The starting design is an antibody Fv modelled against a bacterial HTH marR-type domain-containing protein.

Target: MSSSEPDTWFRFVRAHRCLIREIERRLAAAGLPAYAWYDALWGLESGPNGTRRMNELADVMAIERYNLTRLIDRLEAEGLVARSRASDDGRGACASITESGKVLRKKMWQIYEGAVDELFLAQFDDQQQRFFSDALERAASAARNSSRAV

Starting design: VH: EVQLVQSGAEVKKPGASVKVSCKASGYTSIRDYTHWVRQAPGQGLEWIGGINPFEDYTKYRQKFQGRVTMTADTSTSTVYMELSSLRSEDTAVYYCARPDSSGRYGGGRRRLEVWGQGTLVTVSS VL: DVQVTQSPSSLSASVGDRVTITCRSSQSKNKIVSINYLSWYLHKPGKAPQLLIYEASKRASGVPDRFSGSGSGTDFTLTISSLQPEDFATYYCMQIAASLVTFGQGTKVEIK

All structures and outcomes here come from calculation, and none has been measured experimentally. Numbering is sequential along each chain; binder residues are marked VH or VL, and unmarked residues belong to the target.

The Fv sits on a mostly helical surface. VH CDR1 and CDR2 cover the region around W42, W109 and E113, while VL CDR1 lies along L121 to F124. VH CDR3 and VL CDR2 bring basic side chains toward D117, D125 and D126. This design is the first reference.

## Step 1: VH 105

The replacement is Y to G at position 105 of VH, where the tyrosine rests against S133. Predicted affinity decreases sharply. The variant cannot be placed reliably, so its contacts are unknown; the ring may help steady CDR3 in this design. The reference stays.

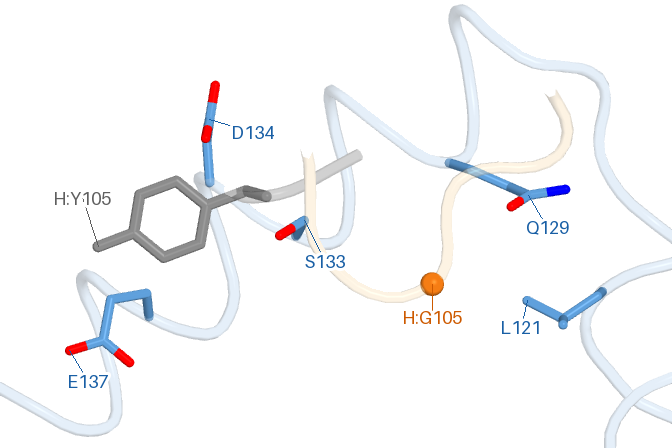
VH Y105 (gray) to G (orange), with the variant overlaid on the earlier pose and target residues including Q129 and S133 in blue. The close-ups each come from a single predicted structure, whose polar contacts are dashed; the description keeps to bonds found in a majority of the models.

## Step 2: VH 55

E to H at position 55 of VH replaces a CDR2 glutamate that hydrogen-bonds to Y38 and W42, lies against W42 and W109, and forms a salt bridge with R105. The variant outperforms the reference in silico and replaces it.

Histidine keeps the tryptophan packing and a backbone hydrogen bond to R105. The glutamate's polar side-chain contacts disappear, as does a hydrogen bond from VH Y33 to W109. A ring probably suits these aromatic neighbors better than a carboxylate, which is costly to shield from water.

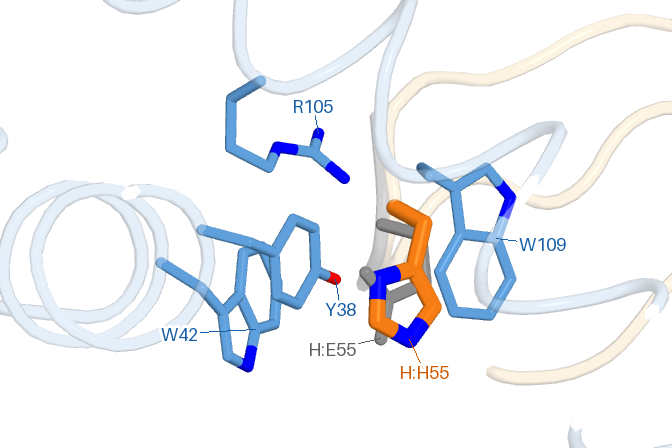
VH E55 to H, with Y38, W42, R105 and W109.

## Step 3: VL 31

In CDR1, K to H at position 31 of VL removes a lysine that leans on E118. The calculation disfavors the change, and it is dropped. Histidine finds no lasting contact, plausibly because it is shorter and mostly uncharged.

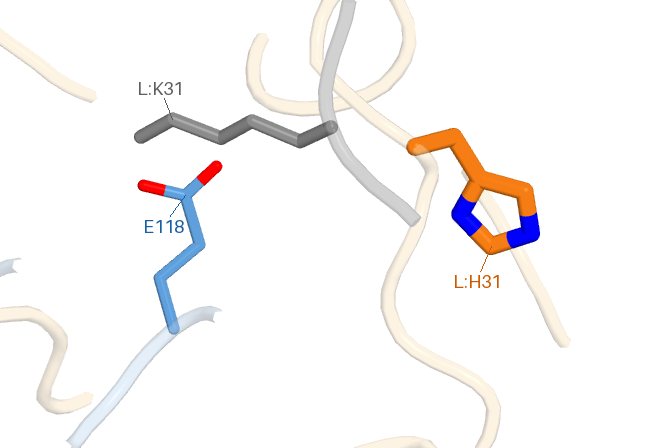
VL K31 to H, with E118.

## Step 4: VH 108

G to R at position 108 of VH adds a side chain where the CDR3 backbone hydrogen-bonds to D126. Predicted affinity increases, making this the reference. Arginine forms a salt bridge with D126, and VL Y37 picks up a hydrogen bond to Q129. Charge pairing with this acidic stretch is the likely benefit in this pose.

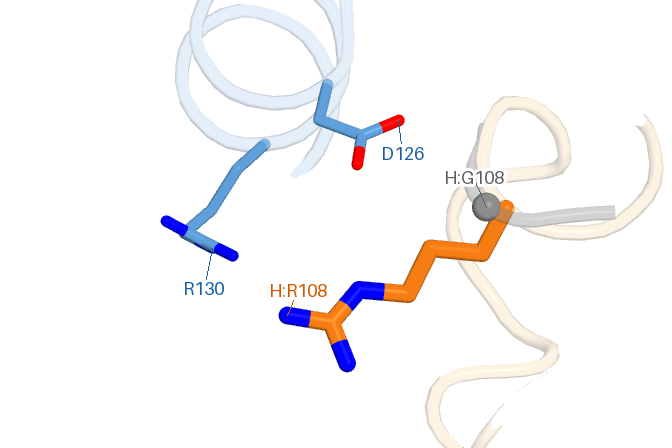
VH G108 to R, with D126 and R130.

## Step 5: VH 57

Y to L at position 57 of VH exchanges a CDR2 tyrosine lying across W109 and Q110. The variant ranks far lower and is discarded. Leucine reaches only Q110, and VH Y33 stops packing against E113, although VH H55 gains a hydrogen bond to R105. Losing the aromatic contact with W109 probably matters most.

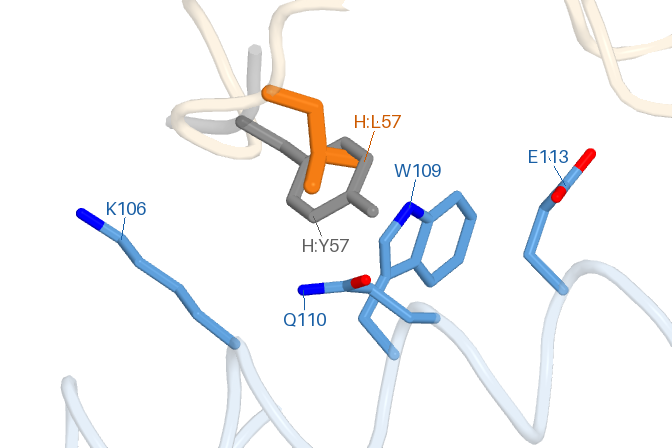
VH Y57 to L, with K106, W109, Q110 and E113.

## Step 6: VH 33

Y to R at position 33 of VH alters a CDR1 residue that both touches and hydrogen-bonds to E113. This underperforms in silico by a wide margin, so tyrosine stays.

Arginine makes a salt bridge with E113, and VH H55 gains hydrogen bonds to R105 and W109, but VL A98 loses its backbone bond to D117. The tyrosine's shape seems to be worth more here than a complementary charge.

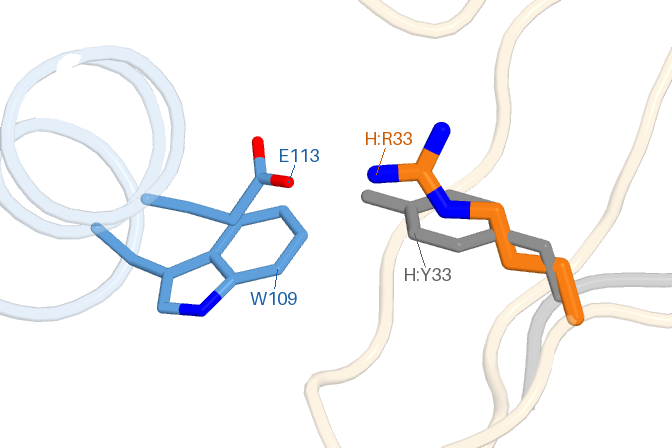
VH Y33 to R, with W109 and E113.

## Step 7: VL 55

E to K at position 55 of VL reverses a CDR2 charge close to the acidic D125 and D126. The glutamate sits against D125 and hydrogen-bonds to the D126 backbone. Predicted affinity decreases, and the reference holds.

Lysine bonds to the F124 backbone without forming a salt bridge. VL Y37 takes over from VH R110 at the D117 backbone, and VL I32 and VL S34 lose contacts with Q123. This rearrangement apparently costs more than relieving the repulsion gains.

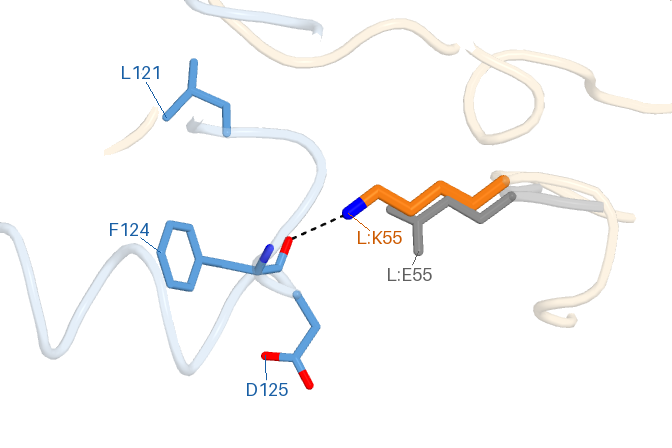
VL E55 to K, with the old binder overlaid on the new pose beside L121, F124 and D125.

## Step 8: VH 105

Y to G at position 105 of VH is now applied to the current reference, where the ring meets R130 and S133. The ranking is essentially unchanged, and tyrosine is retained. Glycine only grazes Q129. Compared with step 1, the replacements adopted since may leave the interface less dependent on this ring.

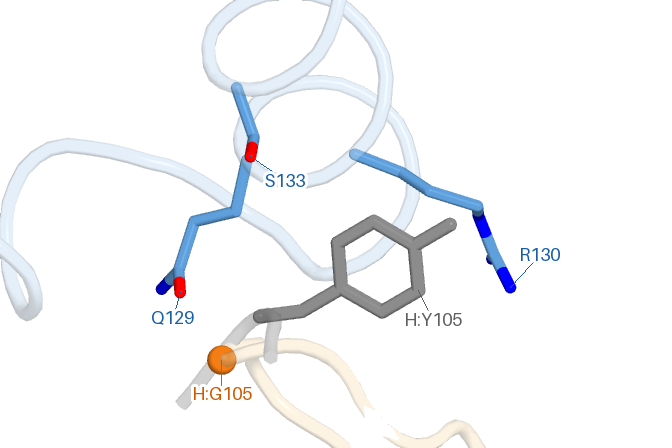
VH Y105 to G, with Q129, R130 and S133.

## Step 9: VL 37

Y to R at position 37 of VL replaces a CDR1 tyrosine that contacts A122 and hydrogen-bonds to Q129 and the F124 backbone. The calculation favors the variant, which becomes the reference.

Arginine forms a salt bridge with D117, while VL N36 gains hydrogen bonds to the A122 and F124 backbone. VL I32 now packs against Q123, although it and VL S34 lose hydrogen bonds there, and VH R110 releases the D117 backbone. The new charge pair, with a neighbor taking over backbone bonding, likely outweighs these losses.

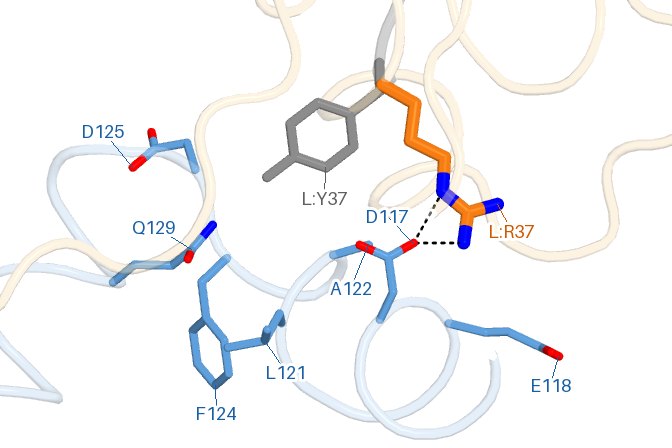
VL Y37 to R, with D117, A122, F124 and Q129.

## Step 10: VH 55

H to Y at position 55 of VH enlarges the ring lying against W42 and W109. The two designs rank about level, so histidine remains. Tyrosine keeps the same packing and backbone bond to R105, and VH R109 gains contact with D126. Either ring appears to satisfy this site.

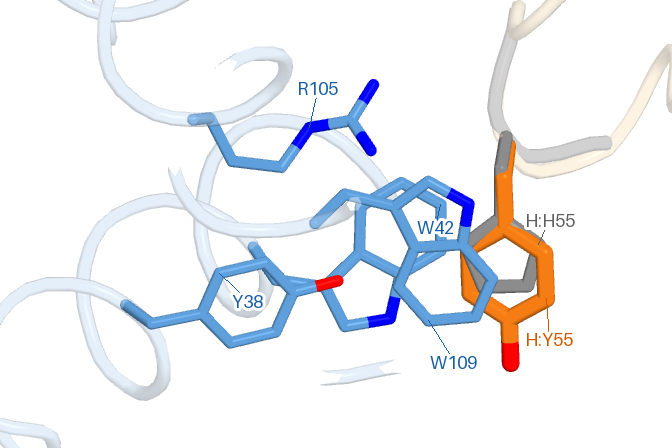
VH H55 to Y, with Y38, W42, R105 and W109.

## Step 11: VH 108

R to S at position 108 of VH shortens a residue whose contact is now a backbone hydrogen bond to Q129. Predicted affinity hardly moves, and the reference is kept. Serine makes no persistent contact. The arginine no longer pairs with D126 in this reference, which may explain why it is dispensable.

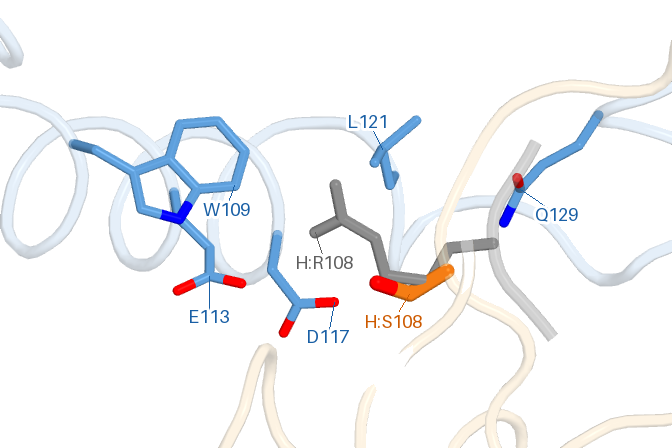
VH R108 to S, with E113, D117, L121 and Q129.

## Step 12: VH 104

R to K at position 104 of VH changes a CDR3 residue with no stable target contact. The calculation shows no real preference, leaving arginine in place. Lysine is equally unengaged, though VH Y105 gains packing against R130. Conserving charge away from the target probably disturbs little.

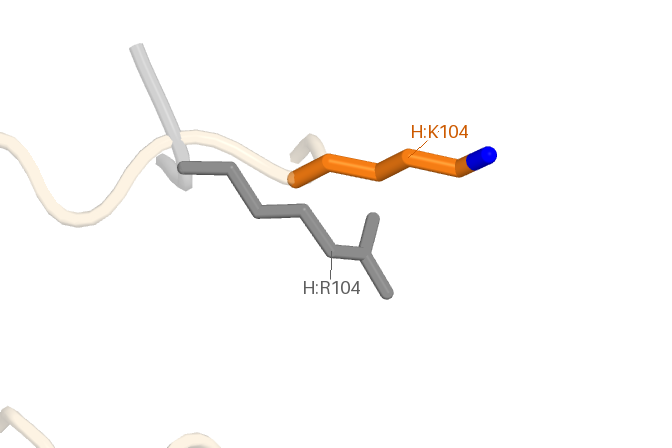
VH R104 to K, with no target residue near enough to draw.

## Step 13: VL 97

A to K at position 97 of VL lengthens a CDR3 residue that just brushes D117. The variant performs comparably in silico and is not adopted. Lysine also only skims D117, so its charge seems to go unused. New packing of VH Y105 against R130 and VH R108 against E113 brings no evident advantage.

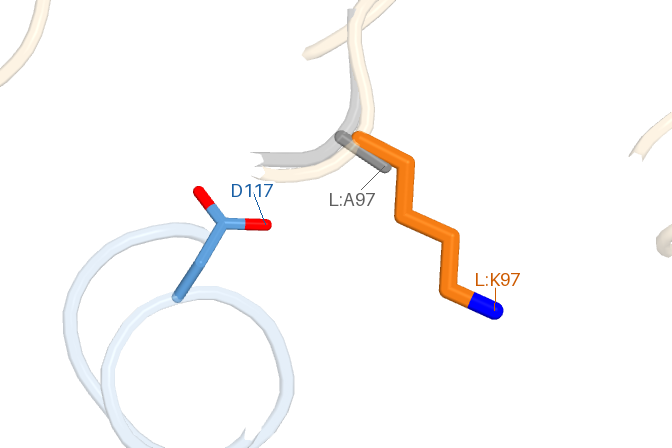
VL A97 to K, with D117.

## Step 14: VH 57

Y to Q at position 57 of VH puts an amide in place of the ring spanning W109 and Q110. It ranks lower, and the reference stands. Glutamine holds W109 but misses Q110, and VL A98 loses its packing against E113. Together with step 5, this suggests that the site needs a side chain broad enough to cover both residues.

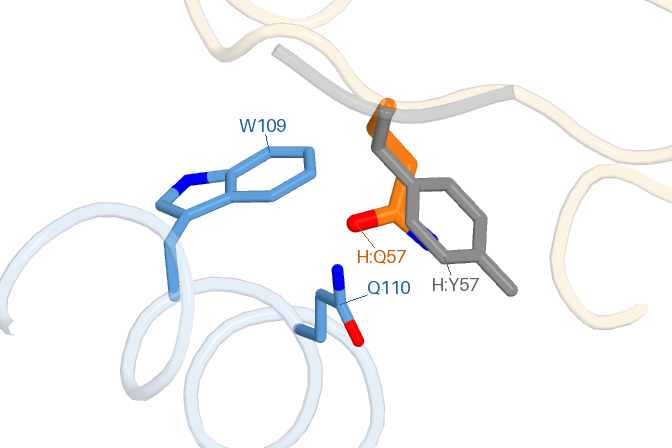
VH Y57 to Q, with the old binder overlaid on the new pose beside W109 and Q110.

## Final design

The best design comes from step 9 and carries VH H55, VH R108 and VL R37. Its predicted affinity is far above that of the start, and its interface is modelled with confidence.

Final sequence: VH: EVQLVQSGAEVKKPGASVKVSCKASGYTSIRDYTHWVRQAPGQGLEWIGGINPFHDYTKYRQKFQGRVTMTADTSTSTVYMELSSLRSEDTAVYYCARPDSSGRYGGRRRRLEVWGQGTLVTVSS VL: DVQVTQSPSSLSASVGDRVTITCRSSQSKNKIVSINRLSWYLHKPGKAPQLLIYEASKRASGVPDRFSGSGSGTDFTLTISSLQPEDFATYYCMQIAASLVTFGQGTKVEIK

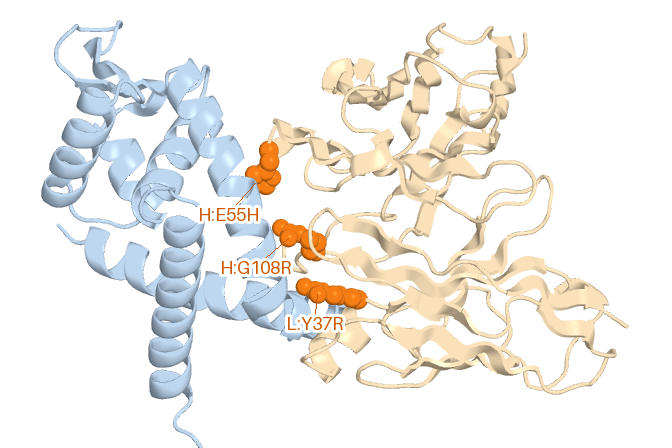
The final complex, with the target pale blue, the binder pale orange and side chains that differ from the start as orange spheres.

Around W42 and W109, the predictions favor rings: histidine or tyrosine at VH 55, tyrosine at VH 57, and tyrosine at VH 33 facing E113. Along the acidic stretch they favor basic residues that actually reach a partner. VL R37 and VH R110 pair with D117, VL K58 with D125, and VH R109 and VH R111 with D126, while VL N36 holds the nearby target backbone. The value of VH Y105 and VH R108 depends on the surrounding design.

The predictions disfavor giving up the tyrosine at VH 57 or trading VL K31 for histidine. They also argue against choosing by charge alone, since arginine at VH 33 and lysine at VL 55 both look complementary yet disrupt existing contacts and rank lower.